Student: The target's site includes a tryptophan on a helix near the start of the chain. The protein is an archaeal transcriptional regulator, or possibly one domain of it, with this sequence: MPWDEISYTVASKTRKSVVLKLTVPRTPTFLANNLKINLANISRALTELEEKGIVECLTPDQRVGKIYSLTKKGNEVISTIKTMEET

The binder is a nanobody, numbered sequentially along its chain, and it starts as: QVQLVESVGGLVQPGDSLRLSCAASGPNFRLYLVAWFRQVPGKEREFVSHIFRNGKTKYADSVEGRFTISRDSAKRTVYLQMNTLAPEDTAAYYCAATYLDLDSPDSGIYKPSWGQGTLVTVSS

Predicted complex (target, then binder):
Amino acid sequence: MPWDEISYTVASKTRKSVVLKLTVPRTPTFLANNLKINLANISRALTELEEKGIVECLTPDQRVGKIYSLTKKGNEVISTIKTMEET
Amino acid sequence: QVQLVESVGGLVQPGDSLRLSCAASGPNFRLYLVAWFRQVPGKEREFVSHIFRNGKTKYADSVEGRFTISRDSAKRTVYLQMNTLAPEDTAAYYCAATYLDLDSPDSGIYKPSWGQGTLVTVSS
């Protein structure tokens, strides 16, 4: 169970929002527009999540329009968050 | 800042039972996830069990059927009932929680807390 990654994700509203939207691969621009969070903050959150192995860039060679998705660990994180927040 | 205090562990024989408790205290807070971990010196911390705010539970494969996690919300306490203990269960046991501080300006941000740990020794 990825306890440290869960705690890291839910300690930030931006990281939590981004992870929950990555059940489908997304670009940073989509995330910024959909979540109404500026692109710089989205990019920082994606970098932080990638460093923790929660997300990965599927298109590392692209300069613009990078696509991000959840790793196997990231899917475990989001499953736990959803259960944690069930009433 | 929520504080978690584990009960005193102990030295027991194989096949014995032991119940650990983890009491949470602090001003205005709400627990969302409480977990037990264990650590053998020189090894990584290992998941044992957790209980969600909605009462759902999960167990590591190595303890399922022998250990039971439960909660007394009135006392803000979580328990780990450990049955059929074996020498492989010898470890320092830690409780951990993810909670909301309801008085914080950032009340929407979940916070972690860890107990200081308690030693359980099952003789070989």

How do the two meet?

Tutor: That tryptophan, the target's W3, lies against binder residues L33, A35, F37, A96 and W114. The target's M84, on a later helix, touches the binder's Y32, L33, F52, T98 and Y110. All the structures and outcomes we discuss are computed, and none has been tested in the laboratory.

Student: What does F52H do in the binder's CDR2?

Tutor: It is predicted to be very harmful. The phenylalanine rests on the target's T80, T83 and M84, whereas the histidine design has no reliable pose. Histidine keeps a ring but is more polar, which probably suits a surface of threonine methyls and methionine poorly.

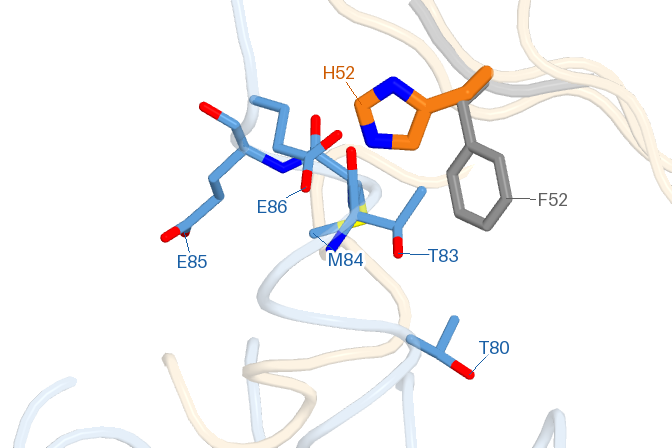
F52H overlaid on the parent's pose near target residues T80, T83, M84, E85 and E86, with the old side chain gray, the new one orange and the target's residues blue. Only one of the repeated predictions is pictured each time, with dashes for its possible hydrogen bonds; the text counts only contacts that most of the models share.

Student: And L33N, in CDR1?

Tutor: That substitution is predicted to be strongly harmful too. Leucine spans the target's W3 and M84, and with asparagine the complex cannot be placed with confidence. The likely cost is putting an amide, which needs hydrogen-bond partners, between two hydrophobic side chains.

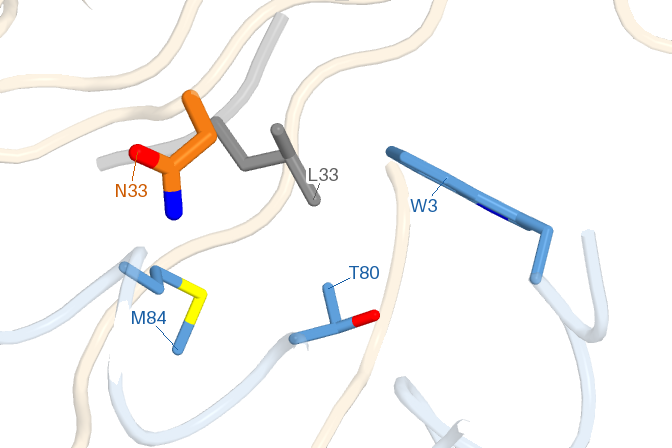
L33N overlaid on the parent's pose, with the target's W3, T80 and M84.

Student: How about F52M?

Tutor: It is predicted to be harmless, with no real gain, so the parent sequence stays. Methionine still covers the target's T83 and M84, though it misses T80, and the binder's H50 loses touch with the target's M1. This suggests that the position needs nonpolar bulk more than a ring.

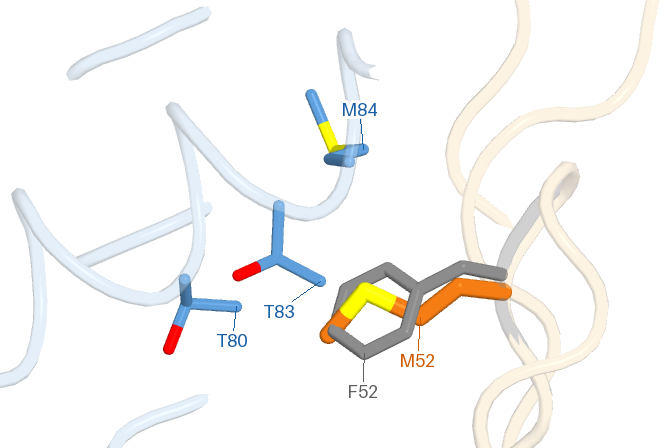
F52M beside the target's T80, T83 and M84.

Student: What happens with Y32V in CDR1?

Tutor: Y32V is predicted to be very helpful, and this design becomes the parent sequence. Valine touches the target's M84 just as tyrosine does, while over in CDR3 the backbone of the binder's G108 gains a hydrogen bond to the target's K16. A smaller side chain may let the binder settle differently, but the contacts don't fully explain so large a gain.

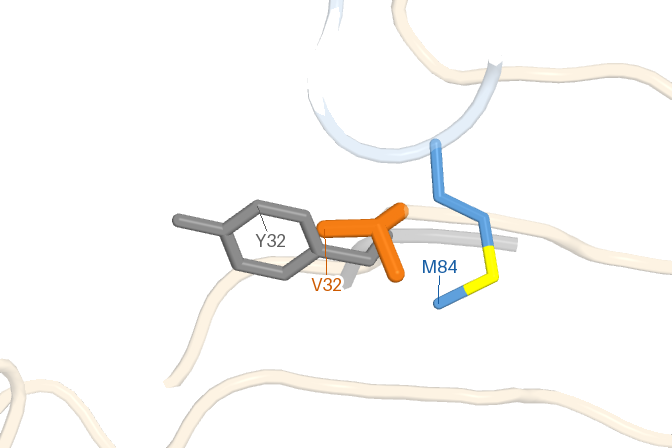
Y32V next to the target's M84.

Student: What does F52H do with V32 in place?

Tutor: It is again predicted to be very harmful. This time there is a pose: histidine loses the target's T80, keeps T83 and M84, and hydrogen-bonds to the T83 backbone. The binder's T98 also picks up the target's W3, and its Y110 packs against the target's E85. Since methionine gives up T80 without penalty, polarity is the likelier problem, and the added contacts don't compensate.

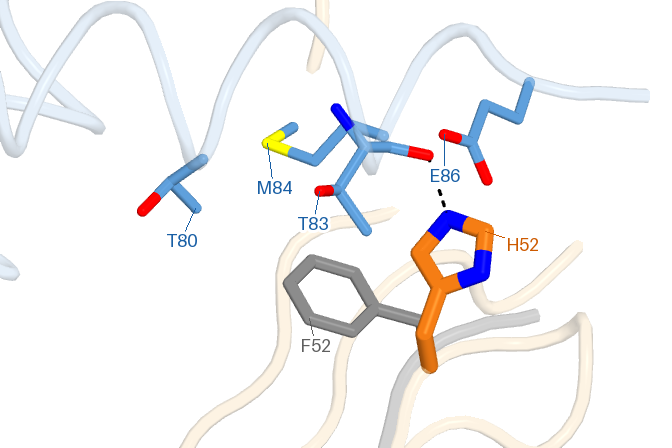
F52H with the target's T80, T83, M84 and E86.

Student: What about G108L in CDR3?

Tutor: The prediction is that it is harmful. Glycine's backbone hydrogen bond to the target's K16 disappears, and leucine only grazes V10 and K16. Its bulk may shift the loop out of bonding position.

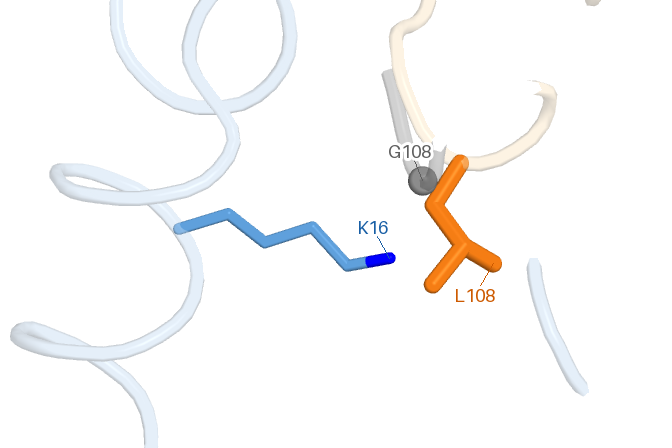
G108L near the target's K16.

Student: And A96I, at the base of CDR3?

Tutor: This one is predicted to be severely harmful. Alanine and isoleucine both touch the target's W3, so the contact itself survives. Presumably there is too little room beside the indole ring for a larger, branched side chain.

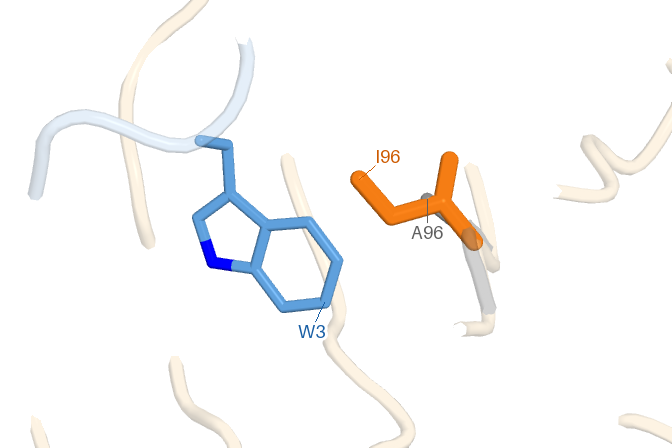
A96I against the target's W3.

Student: How does I109D fare in the same loop?

Tutor: It is predicted to be harmful. In the parent sequence, isoleucine lies across the target's A11, S12 and K13. Aspartate merely brushes those and V10, and the bond from the binder's G108 to the target's K16 goes too. Despite the nearby lysines, no salt bridge forms, so nonpolar coverage seems more useful here than charge.

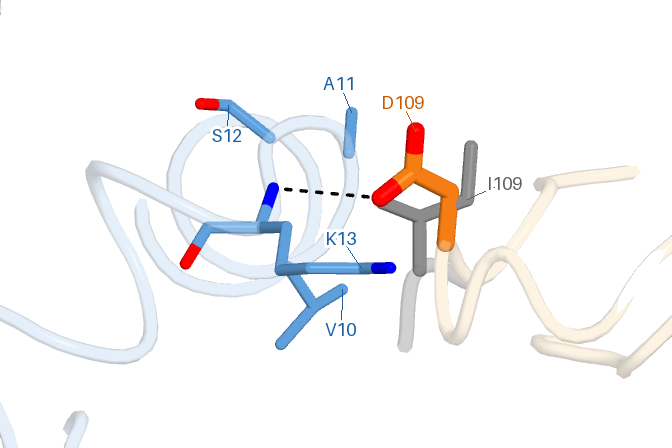
I109D with the target's V10, A11, S12 and K13.

Student: What is the outcome for L33P?

Tutor: It is predicted to be very harmful. Leucine's contacts with the target's W3 and M84 give way to an uncertain pose. Proline is fairly nonpolar, but it has less reach and constrains the backbone, and either could matter.

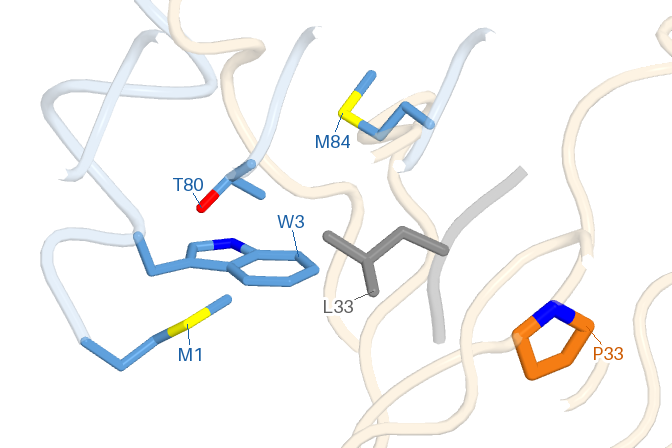
L33P overlaid on the parent's pose, with the target's M1, W3, T80 and M84.

Student: And Y110E in CDR3?

Tutor: Y110E is predicted to be strongly harmful. Tyrosine packs against the target's V10 and M84, hydrogen-bonds to E85, and makes a backbone-to-backbone hydrogen bond with V10. The glutamate design has no dependable pose, plausibly because it removes the ring and brings a negative charge near the target's E85.

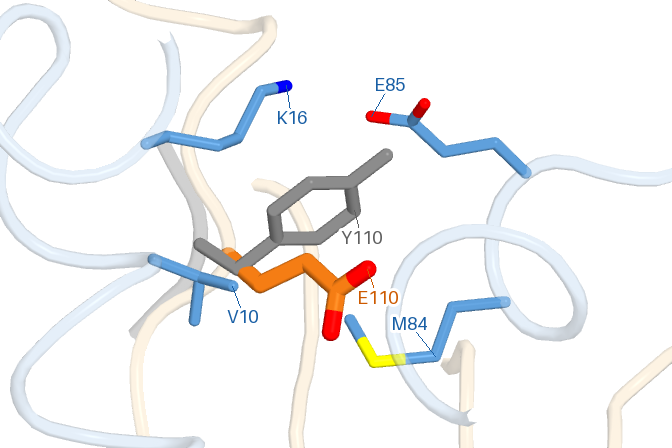
Y110E overlaid on the parent's pose, with the target's V10, K16, M84 and E85.

Student: What does A96F do?

Tutor: It is predicted to be very harmful. Where alanine fits against the target's W3, phenylalanine leaves the binder without a trustworthy placement. Aromatic rings often pair well with tryptophan, but here there is probably no space for one.

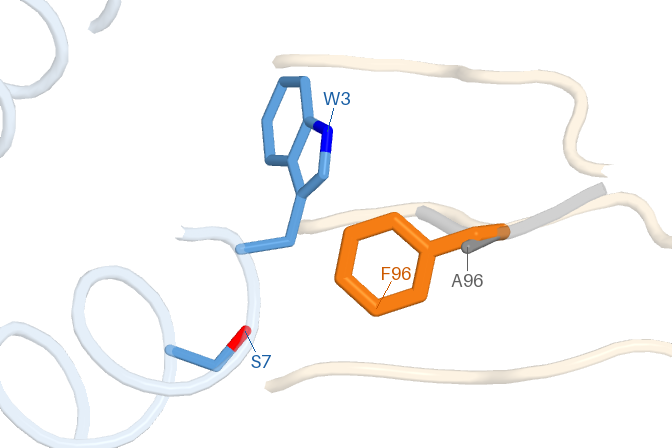
A96F with the target's W3 and S7.

Student: And A96G?

Tutor: That is predicted to be harmful, though less so than the larger replacements. Without alanine's methyl group, the position hardly reaches the target's W3. Together, the three substitutions suggest a gap about one methyl in size.

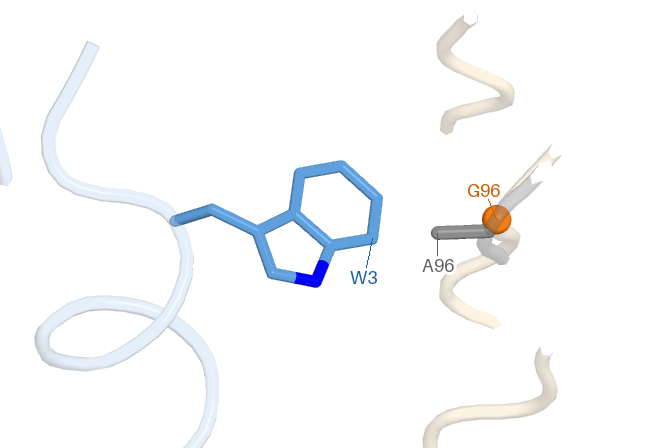
A96G beside the target's W3.

Student: How about Y110D?

Tutor: The substitution is predicted to be severely harmful. No convincing pose remains to replace tyrosine's contacts with the target's V10, M84 and E85. As with glutamate, lost packing and charge repulsion are both possible causes, and these designs cannot separate them.

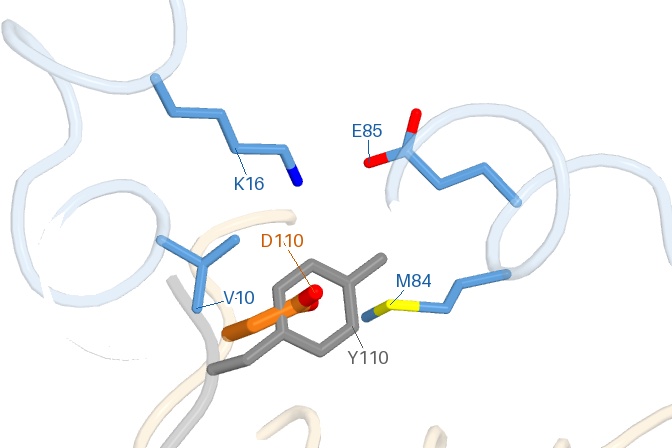
Y110D with the target's V10, K16, M84 and E85.

Student: What happens with T98L in CDR3?

Tutor: It is predicted to be helpful, and it joins V32 in the parent sequence. Threonine touches only the target's M84, while leucine reaches W3 and S7 as well. The longer, nonpolar side chain appears to fill space between the tryptophan and methionine, linking the two helices much as the binder's L33 does.

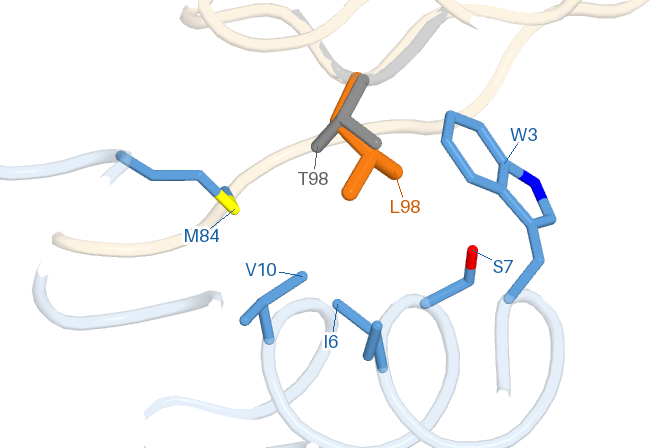
T98L among the target's W3, I6, S7, V10 and M84.

Student: And L33Q on that parent sequence?

Tutor: It is predicted to be very harmful. Leucine's packing on the target's W3 and M84 is replaced by no clear pose. Glutamine has more reach than asparagine or proline, so length alone seems insufficient, and the position probably needs both leucine's shape and its hydrophobicity.

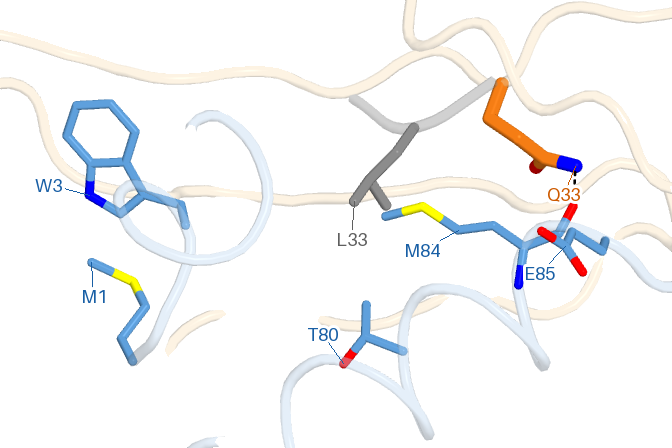
L33Q with the target's M1, W3, T80, M84 and E85.

Student: What about A97N in CDR3?

Tutor: A97N is predicted to be harmful. Both residues make only marginal contact with the target's W3, so the interface doesn't explain the result. The larger side chain might disturb the nanobody's own packing.

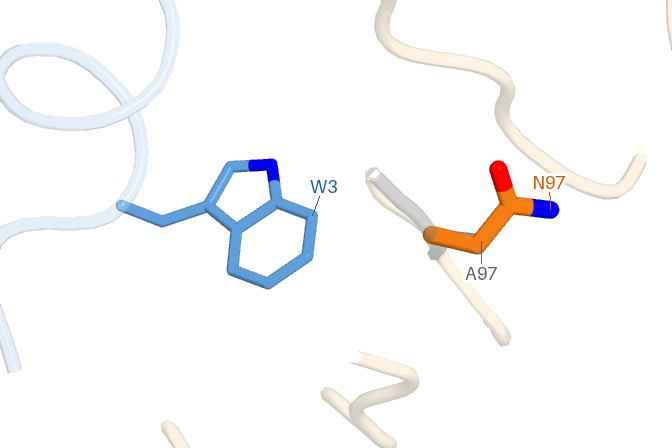
A97N near the target's W3.

Student: How does G108S come out?

Tutor: It is predicted to be harmless, about level with the parent sequence, which keeps its glycine. Serine preserves the backbone hydrogen bond to the target's K16. Set beside leucine, that suggests a small side chain is acceptable while the bond holds.

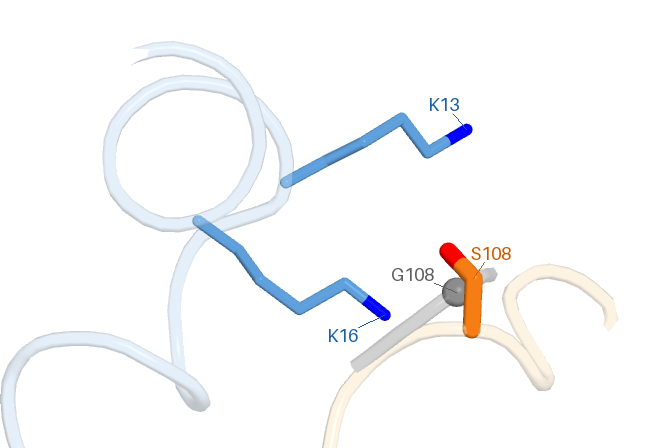
G108S with the target's K13 and K16.

Student: And N54G in CDR2?

Tutor: This is also predicted to be harmless, and it is not carried forward. Asparagine's hydrogen bond to the target's E86 is lost, and glycine only skims T87. A bond to the target's tail may be worth little because water can readily replace it.

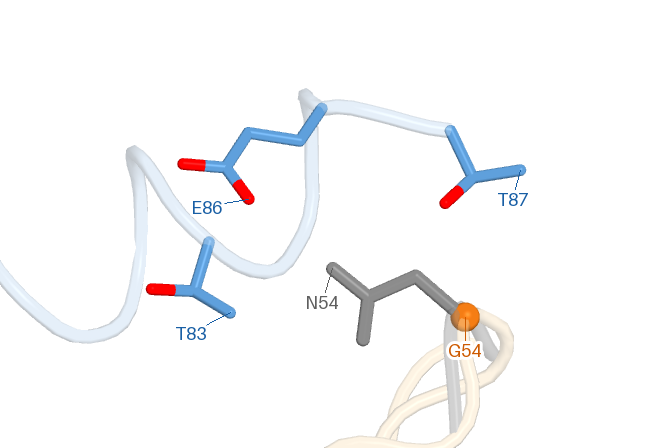
N54G with the target's T83, E86 and T87.

Student: Which design is best overall?

Tutor: Y32V/T98L, which is predicted to be far better than the start and has a confidently modelled interface. Its sequence is: QVQLVESVGGLVQPGDSLRLSCAASGPNFRLVLVAWFRQVPGKEREFVSHIFRNGKTKYADSVEGRFTISRDSAKRTVYLQMNTLAPEDTAAYYCAALYLDLDSPDSGIYKPSWGQGTLVTVSS

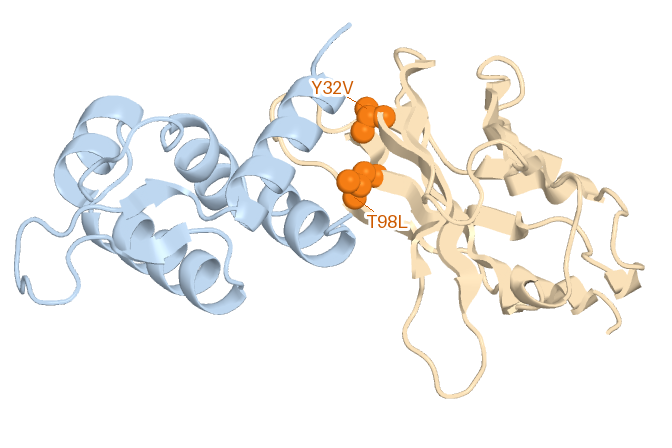
The whole final complex, with the target pale blue, the binder pale orange and the side chains of Y32V/T98L as orange spheres.

Student: So what does this target want from a binder?

Tutor: The predictions favor closely fitted, nonpolar coverage of the target's W3 and M84. On the binder, that means leucines at 33 and 98 touching both, a compact valine at 32, alanine at 96 against the tryptophan, and phenylalanine or methionine at 52. Further along CDR3, they favor glycine or serine at 108 for the backbone bond to the target's K16, isoleucine at 109 over its A11 to K13, and tyrosine at 110 against its V10, M84 and E85.

They disfavor amides or proline at binder position 33, histidine at 52, larger side chains or glycine at 96, asparagine at 97, bulk at 108, and acids at 109 or 110. The hydrogen bond from the binder's N54 looks dispensable, so shape and hydrophobic fit at the centre deserve attention first.